The starting design is an antibody Fv modelled against a thiol reductase thioredoxin from a Candidatus Bathyarchaeota archaeon, with both chains resting on the target's loops and neighbouring helices. All structures and binding effects here are computed, and none has been tested experimentally.

Target: MSDVLTVVDFWHERCPWCLMLDPVINELAEEYAGKIKFVKLNVLQSLGNRKLALSYGIMGTPTLVFFCAGRIVGQAVGFMPKENLKKILNDMLQRHRDCIEKSTPLEI

Starting design: VH: QVQLQESGAGLVKPSETLSLTCGVAGGSIRGASWSWIRQPPGKGLEWIGEINFDGLTLYNPSLKSRVTISVDTSKSQFSLKLSSVTAADTAVYYCARNYSGFISDLYLGYWGQGTLVTVSS VL: DIQMTQSPSILSASVGDRVTITCRASQSIGYVLAWYQQKPGKAPTLVIYDASTLQSGVPSRFSGTESGTEFTLTISSLQPDDFATYYCQQGGRLPDTFGQGTKLEIK

Co-folded model of the target and the binder:
Amino acid sequence: MSDVLTVVDFWHERCPWCLMLDPVINELAEEYAGKIKFVKLNVLQSLGNRKLALSYGIMGTPTLVFFCAGRIVGQAVGFMPKENLKKILNDMLQRHRDCIEKSTPLEI
Amino acid sequence: QVQLQESGAGLVKPSETLSLTCGVAGGSIRGASWSWIRQPPGKGLEWIGEINFDGLTLYNPSLKSRVTISVDTSKSQFSLKLSSVTAADTAVYYCARNYSGFISDLYLGYWGQGTLVTVSS
Amino acid sequence: DIQMTQSPSILSASVGDRVTITCRASQSIGYVLAWYQQKPGKAPTLVIYDASTLQSGVPSRFSGTESGTEFTLTISSLQPDDFATYYCQQGGRLPDTFGQGTKLEIK
């Protein structure tokens, strides 16, 4: 897996709060380029995506889920302004650093 | 048990605004999403738009510049306004209460009886 | 916009027949498809949603399937109450779009 913090945006086209969050996400994806990988997952696009959303307990959209090497380190539910989301991203970057340190065994 | 009733003028002149109201009985207008759909005589159905739980709207892009959907919770009503109408806007207009699928409230579960609006000089 | 193409446009059948109506999406819409029944002078009623889930109160002779961009509505043993026009609706992509309709007539 990538060593870069991954953010998955669970969304769909019939979700007005999702559509309002999109420009906020797009701005932050540019600002955090190289530090955070942003991925969108349309929960209505396929039964596979529906099943994946259910496995993470997604109950509503938008929901952002934060991953460190395939493990969840955080979650943010609902729309929020850019400055609030930026604070969350910075906190999740710290959690990602902590996760990487814990997951790497110190030697033999 | 939700009951929907469209009301408004059945004849509208070209360039004027079509205005319809949907009265909601037998259930709460709060906590649901509400839609407008139209059907030209002898033709298929066209989705106009919807208003969700939070009062946010989604509109058909082909109509977006001319359409407004709103809710009046004190009257248990939601409304459609369509500006600058032409003969192409002649149709039966339906209001509907949305029905939930997975994670979304987008299907048209309960429909009003429909009201014909004719746009004519 | 997603075009929904229904076939056939008109279907003649007898009580007791198995009938199938097909709806094809012009591109992927996932599973977000509904079927509606409309009788003359009446509003449509929801029959199936999420491609294959029956609405409450709909008889079990109705069923829906999905395969890629093709969706079917099947009535296993046609009853007199089932003669109507049927529409599919996709809601996975904005704007919602409907098929042009299939009129199911008595033979």
């Amino acid at each position: 897996m990538s060593d870069v913090l991954t953010v998955v945006d669970f969304w769909h086209e019939r979700c007005p709060w999702c559509l309002m969050l999109d420009p906020v996400i797009n701005e932050l994806a540019e600002e955090y380029a190289g530090k955070i990988k942003f991925v969108k997952l349309n929960v209505l696009q396929s039964l596979g995506n529906r099943k994946l959303a259910l496995s993470y307990g997604i109950m509503g959209t938008p929901t952002l889920v934060f991953f460190c090497a395939g493990r969840i380190v955080g979650q943010a539910v609902g729309f929020m302004p850019k400055e609030n989301l930026k604070k969350i991203l910075n906190d999740m970057l710290q959690r990602h650093r902590d996760c990487i340190e814990k997951s790497t065994p110190l030697e033999i | 048990q939700v009951q929907l009733q469209e009301s408004g003028a059945g004849l509208v002149k070209p360039s004027e605004t079509l205005s319809l109201t949907c009265g909601v009985a037998g259930g709460s207008i709060r906590g649901a999403s509400w839609s407008w759909i139209r059907q030209p005589p002898g033709k298929g159905l066209e989705w106009i738009g919807e208003i969700n739980f939070d009062g946010l709207t989604l509109y058909n892009p082909s109509l977006k510049s001319r359409v407004t959907i709103s809710v009046d919770t004190s009257k248990s009503q939601f409304s459609l306004k369509l500006s600058s109408v032409t003969a192409a806007d002649t149709a039966v207009y339906y209001c509907a209460r949305n029905y939930s699928g997975f994670i979304s409230d987008l299907y048209l579960g309960y429909w009003g009886q429909g009201t014909l609006v004719t746009v004519s000089s | 916009d997603i075009q929904m193409t229904q076939s056939p446009s008109i279907l003649s059948a007898s009580v007791g027949d198995r009938v199938t109506i097909t709806c094809r999406a012009s591109q992927s819409i996932g599973y977000v498809l509904a079927w509606y029944q409309q009788k003359p002078g009446k509003a449509p009623t929801l029959v199936i949603y999420d491609a294959s889930t029956l609405q409450s109160g709909v008889p079990s002779r109705f069923s829906g399937t999905e395969s890629g961009t093709e969706f079917t509505l099947t009535i296993s043993s046609l009853q007199p109450d089932d003669f109507a026009t049927y529409y599919c609706q996709q809601g996975g992509r904005l704007p919602d779009t409907f098929g042009q309709g299939t009129k199911l007539e008595i033979k």

H: and L: mark the heavy and light chains, and residues without a prefix belong to the target. Numbering is sequential along each chain.

R14 sits between H:E50 and L:D96, forming salt bridges with both, while L:R93 pairs with E13 and L:D50 with R50. CDR-H2 covers P16 and W17, and L:Y31 lies across L44, S46, L47 and R50. In CDR-H3, H:F102 and H:I103 occupy a largely hydrophobic patch that includes V43, L54 and I58 to G60. This design is the current lead until a candidate improves on it.

## Candidate 1: L:L94K

Carrying L:L94K, the binder is predicted to bind worse than the current lead. This CDR-L3 leucine hydrogen-bonds to E13 through its backbone, and the lysine variant cannot be placed reliably. Lysine could make the same bond, so the trouble may be its positive charge near R14.

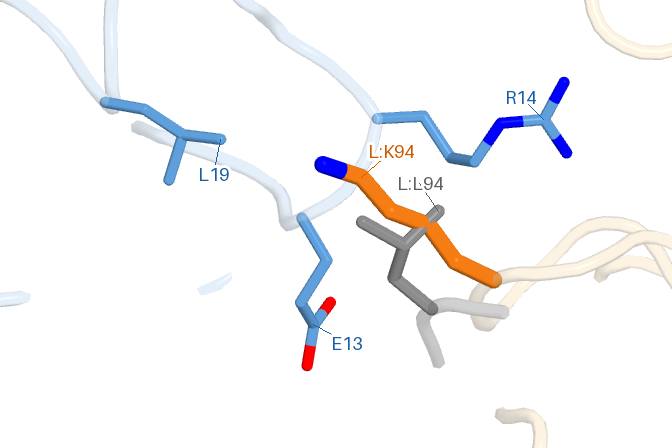
L:L94K near E13, R14 and L19, with the old side chain gray, the new one orange and target residues blue. Here and below, any dashes link polar atoms that lie close in one sampled model; some don't hold up in repeat predictions, and the text doesn't count them.

## Candidate 2: L:L94I

For L:L94I, the computed verdict is inconsequential. The backbone bond to E13 gives way to packing against R14, apparently an even trade, and leucine stays.

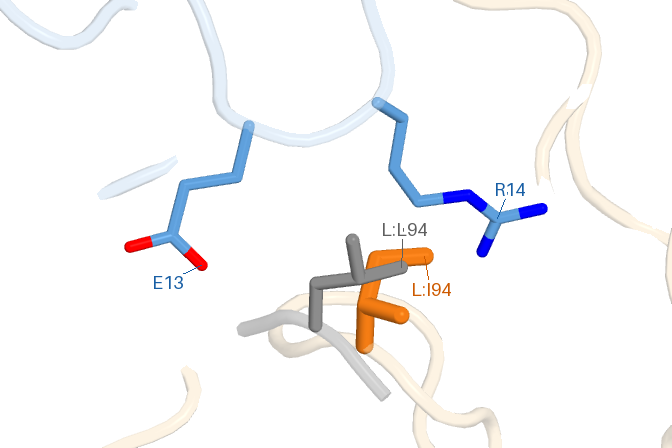
L:L94I beside E13 and R14.

## Candidate 3: H:L56I/H:S104D

Variant H:L56I/H:S104D is modelled as equivalent to the current lead. Isoleucine covers P16 and W17 as leucine does. Whereas H:S104 only grazes H12 and L44, aspartate hydrogen-bonds to H12 and T61. Nearby, H:L106 gains L44 and H:I103 loses I58. The new bonds may only repay the cost of stripping water from a carboxylate, and neither replacement is kept.

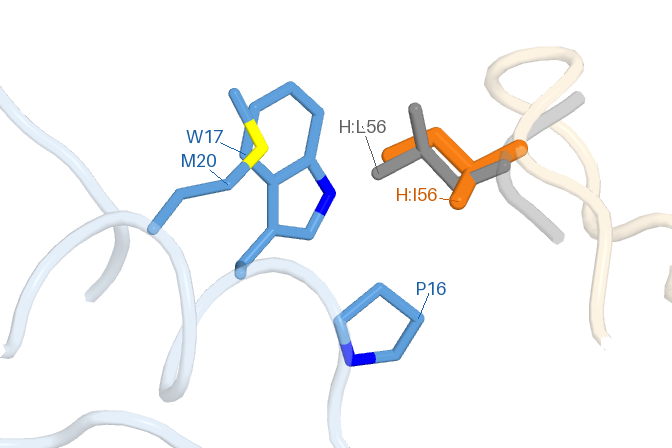
H:L56I with P16, W17 and M20.

## Candidate 4: H:I103G/L:G30S

With H:I103G/L:G30S, the binder is expected to bind worse than the current lead. H:I103 lies against V43 and I58 to G60, while L:G30 merely skims L44 to S46. The variant has no dependable pose. Glycine plausibly sacrifices hydrophobic packing and loosens CDR-H3, but the serine could also contribute.

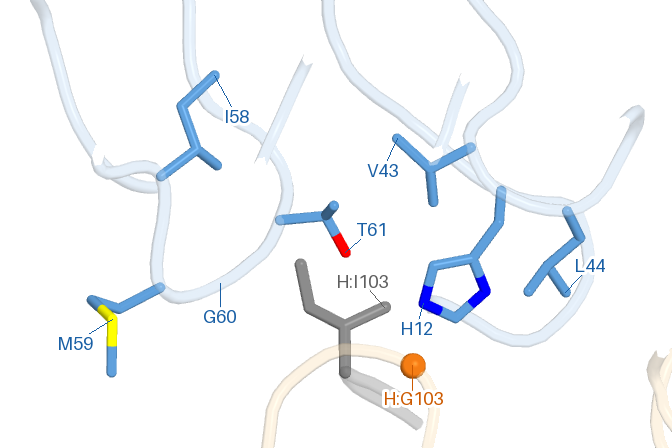
H:I103G among H12, V43, L44 and I58 to T61.

## Candidate 5: L:D50E/L:D96R

The prediction for L:D50E/L:D96R is strongly detrimental. The aspartates pair with R50 and R14 respectively, and the altered Fv finds no convincing placement. An arginine facing R14 suggests repulsion and crowding, although the longer glutamate may also disturb the bridge to R50.

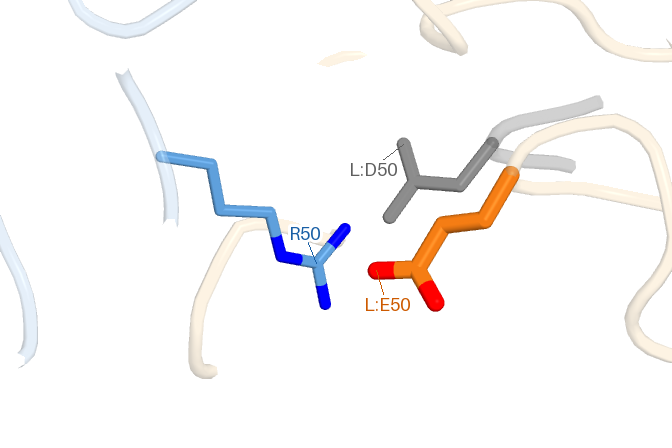
L:D50E beside R50, with the variant laid onto the earlier design's pose.

## Candidate 6: L:R93K

Variant L:R93K is predicted to match the current lead. Lysine preserves the salt bridge to E13 and also rests against that residue, so either positive side chain seems to serve. Arginine is retained.

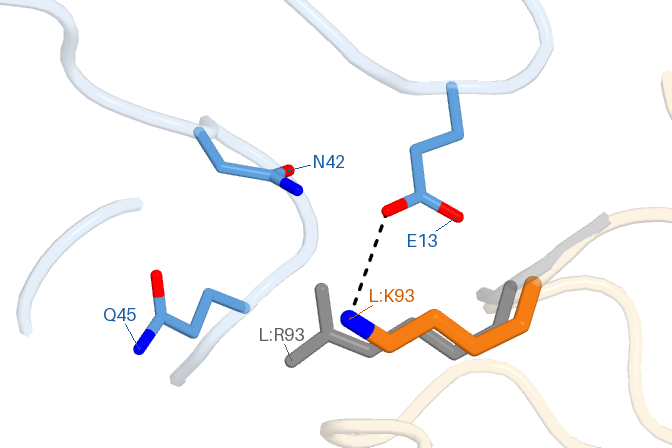
L:R93K with E13, N42 and Q45.

## Candidate 7: H:L56R

Carrying H:L56R, the binder falls below the current lead in predicted binding. Leucine sits on the rings of P16 and W17, but where arginine would lie is uncertain. A long, charged side chain is probably a poor match for this nonpolar surface.

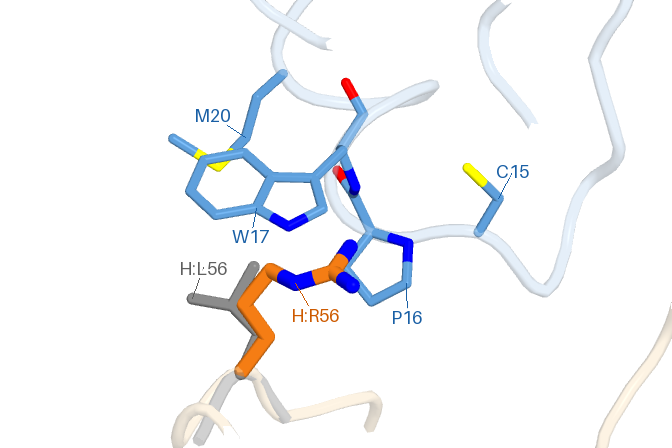
H:L56R near C15, P16, W17 and M20, with the variant laid onto the earlier design's pose.

## Candidate 8: L:Y31E/L:R93N

For L:Y31E/L:R93N, the modelled effect is severely detrimental. In the current lead, the tyrosine packs broadly and hydrogen-bonds to the V43 backbone, while the arginine pairs with E13. No trustworthy pose emerges for the variant. Losing that charge pair and placing an acid near L44 and L47 could both hurt, and their shares cannot be separated.

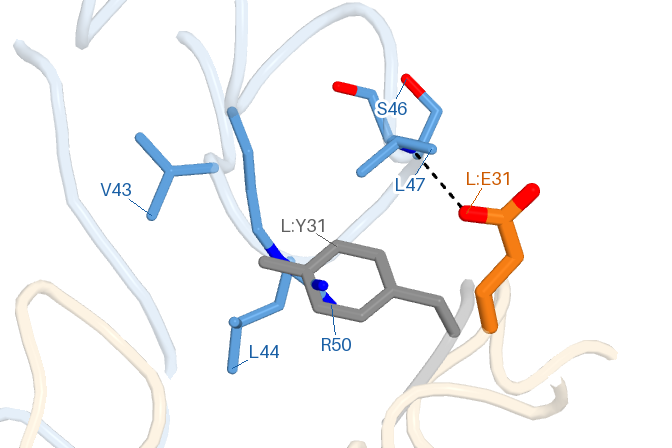
L:Y31E with V43, L44, S46, L47 and R50.

## Candidate 9: H:L106W

Variant H:L106W behaves in the model like the current lead. Leucine touches R14, and tryptophan extends that contact to H12 and L44, but the backbone bond from L:G91 to R14 disappears. Gain and loss may cancel, and leucine stays.

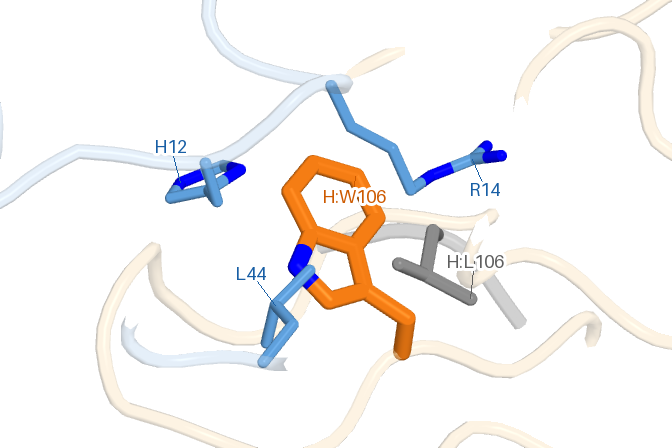
H:L106W with H12, R14 and L44, the old binder laid onto the new pose.

## Candidate 10: H:S104R

With H:S104R, the binder is predicted to bind better than the current lead, and takes its place. Serine only brushes H12 and L44, and arginine makes no persistent target contact, although H:L106 now reaches L44. The benefit might come from loop shape or longer-range electrostatics; the contacts do not really explain it.

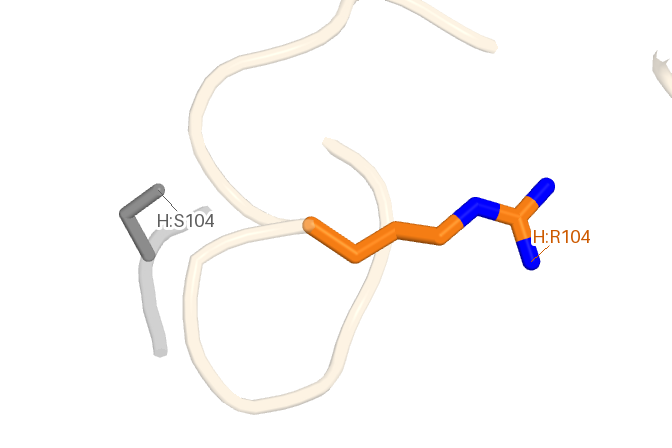
H:S104R, with the old binder laid onto the new pose and no target residue close enough to draw.

## Candidate 11: H:F102L

The computed verdict on H:F102L is detrimental. In the current lead, phenylalanine nestles against V43, A53 and L54. Leucine keeps L54 and picks up R50 but lets go of V43 and A53, suggesting that the larger ring fills this hydrophobic patch better.

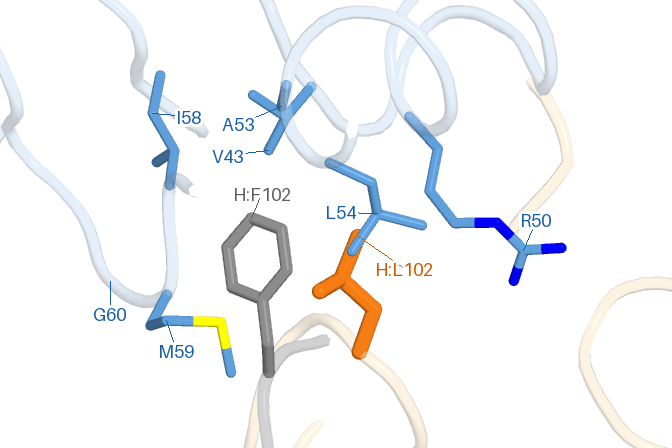
H:F102L with V43, R50, A53, L54 and I58 to G60.

## Candidate 12: H:L58W

Variant H:L58W is modelled as a badly compromised binder. Leucine fits against R14 and P16, and with tryptophan the complex has no well-defined arrangement. The indole is probably too bulky for this space.

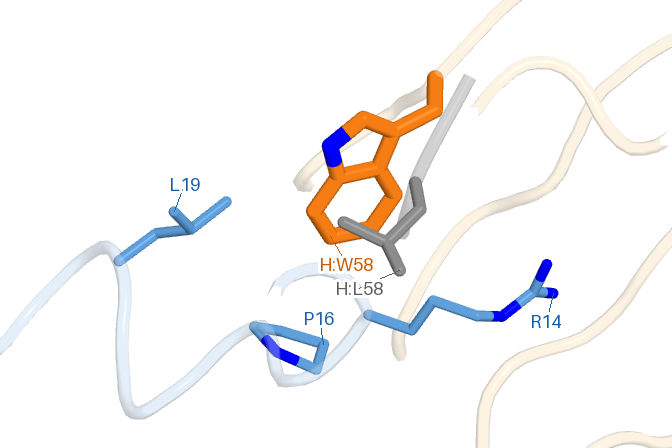
H:L58W beside R14, P16 and L19.

## Candidate 13: L:D96S

Carrying L:D96S, the binder is expected to bind better than the current lead, so the serine is carried forward with H:S104R. The salt bridge to R14 dwindles to a glancing contact, but the H:L106 backbone now hydrogen-bonds to R14. Meanwhile H:F102 trades A53 for I58, and H:I103 gains R50. With H:E50 available to pair with R14, another acid may cost more to bury than it returns, and a small neutral residue may let CDR-H3 resettle.

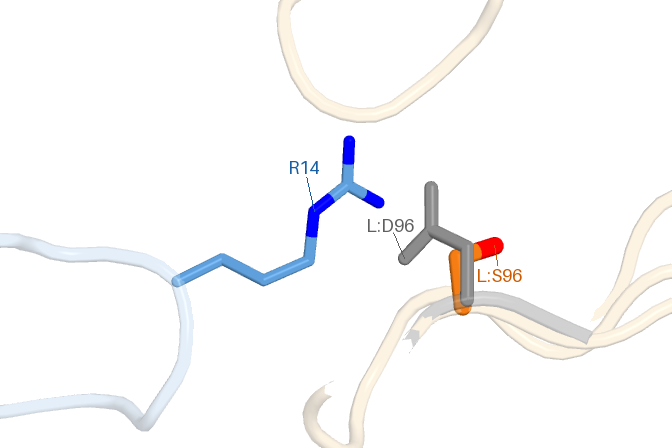
L:D96S beside R14.

## Candidate 14: H:F102S/H:L106A

For H:F102S/H:L106A, the prediction is strongly detrimental. H:F102 by now spans L54 and I58 to T61, while H:L106 leans on R14 and L44. The variant cannot be positioned with any certainty. Shrinking both presumably strips away much of CDR-H3's packing, though neither can be blamed alone.

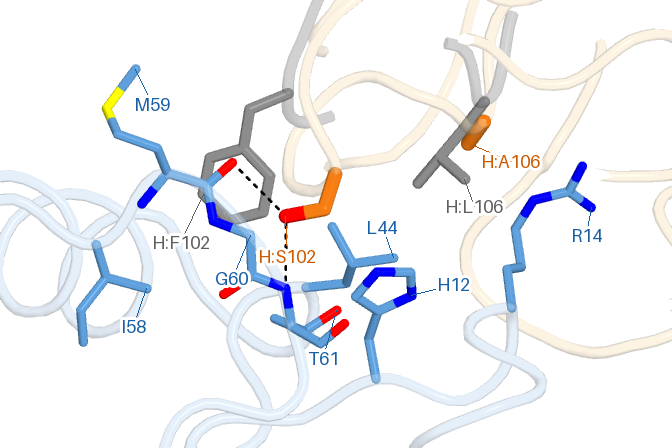
H:F102S/H:L106A with H12, R14, L44 and I58 to T61.

## Candidate 15: L:Y31G/L:L94M

Variant L:Y31G/L:L94M is predicted to be an improved binder and becomes the current lead. Glycine gives up the tyrosine's packing and its bond to V43, scarcely reaching L47 and R50. However, L:S28 now hydrogen-bonds to the Q45 backbone, and L:G30 bonds backbone to backbone with L44. Methionine keeps the backbone bond to E13 and adds packing against E13 and R14.

Elsewhere H:L56 gains M20, while H:F102 loses L54, H:I103 loses R50 and H:L106 loses L44. Removing the ring may let CDR-L1 approach more closely, and flexible methionine may fit its neighbours better, but the credit belongs to the pair.

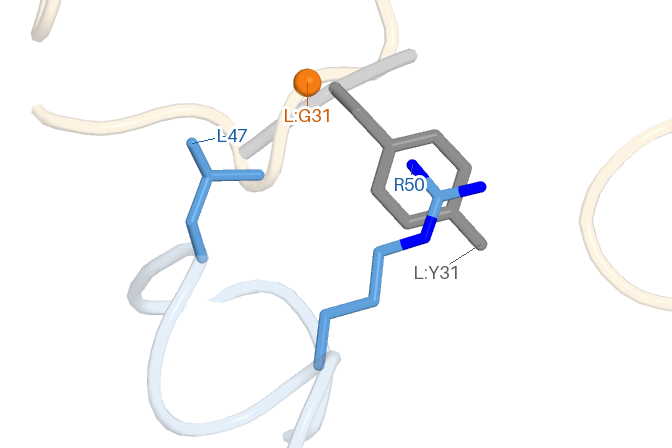
L:Y31G near L47 and R50, with the old binder laid onto the new pose.

## Candidate 16: H:L56A/L:G31Y

With H:L56A/L:G31Y, the binder is computed to bind worse than the current lead. Alanine still meets P16 and W17 but falls short of M20. Tyrosine recovers its former contacts, while the bonds from L:S28 to Q45 and L:G30 to L44 vanish. H:F102 also regains L54, and H:L106 exchanges H12 for L44. This fits the idea that the ring holds CDR-L1 away, although the alanine could equally explain the decline.

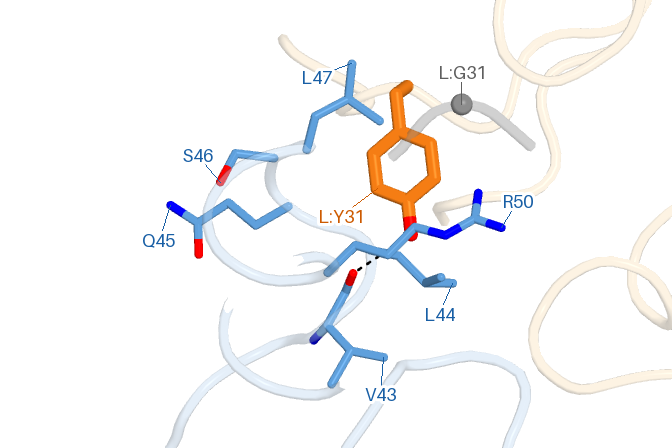
L:G31Y with V43 to L47 and R50.

## Candidate 17: L:R93L

The modelled verdict on L:R93L is detrimental. Leucine rests against E13 as arginine does, but cannot form the salt bridge. Since lysine is tolerated here, positive charge appears to be what matters.

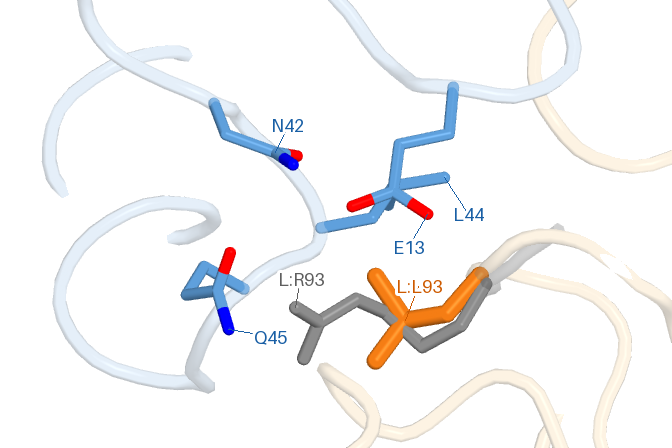
L:R93L with E13, N42, L44 and Q45.

## The final design and the target's preferences

Candidate 15 ranks highest, carrying H:S104R/L:Y31G/L:L94M/L:D96S. It is predicted to bind far better than the start, and its interface is modelled with confidence.

Final design: VH: QVQLQESGAGLVKPSETLSLTCGVAGGSIRGASWSWIRQPPGKGLEWIGEINFDGLTLYNPSLKSRVTISVDTSKSQFSLKLSSVTAADTAVYYCARNYSGFIRDLYLGYWGQGTLVTVSS VL: DIQMTQSPSILSASVGDRVTITCRASQSIGGVLAWYQQKPGKAPTLVIYDASTLQSGVPSRFSGTESGTEFTLTISSLQPDDFATYYCQQGGRMPSTFGQGTKLEIK

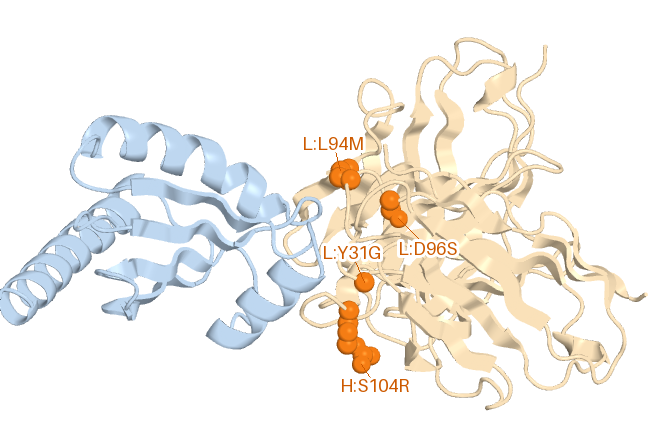
The whole final complex, with the target pale blue, the binder pale orange and side chains that differ from the start as orange spheres.

The predictions favor a binder built around R14, with an acid at H:50, backbone hydrogen bonds from H:106 and L:91, and hydrophobic packing from H:58 and H:106. Leucine suits both packing positions, and only H:106 tolerates tryptophan. At L:96, small, neutral serine is preferred to aspartate, despite the lost salt bridge. E13 calls for a positive residue at L:93, with a nonpolar one next door at L:94.

Around this centre, the models favor a medium-sized aliphatic residue at H:56 over P16, W17 and M20, phenylalanine at H:102 against I58 to T61, and probably a hydrophobic residue at H:103. H:D54 bonding to W17 and L:D50 pairing with R50 add polar support, though neither is varied alone. Glycine at L:31 is favored together with methionine at L:94, and arginine at H:104 helps without a steady contact.

The predictions argue against positive charge at H:56, L:94 and probably L:96, against extra bulk at H:58, against removing the charge at L:93, and against trimming the hydrophobic side chains of CDR-H3.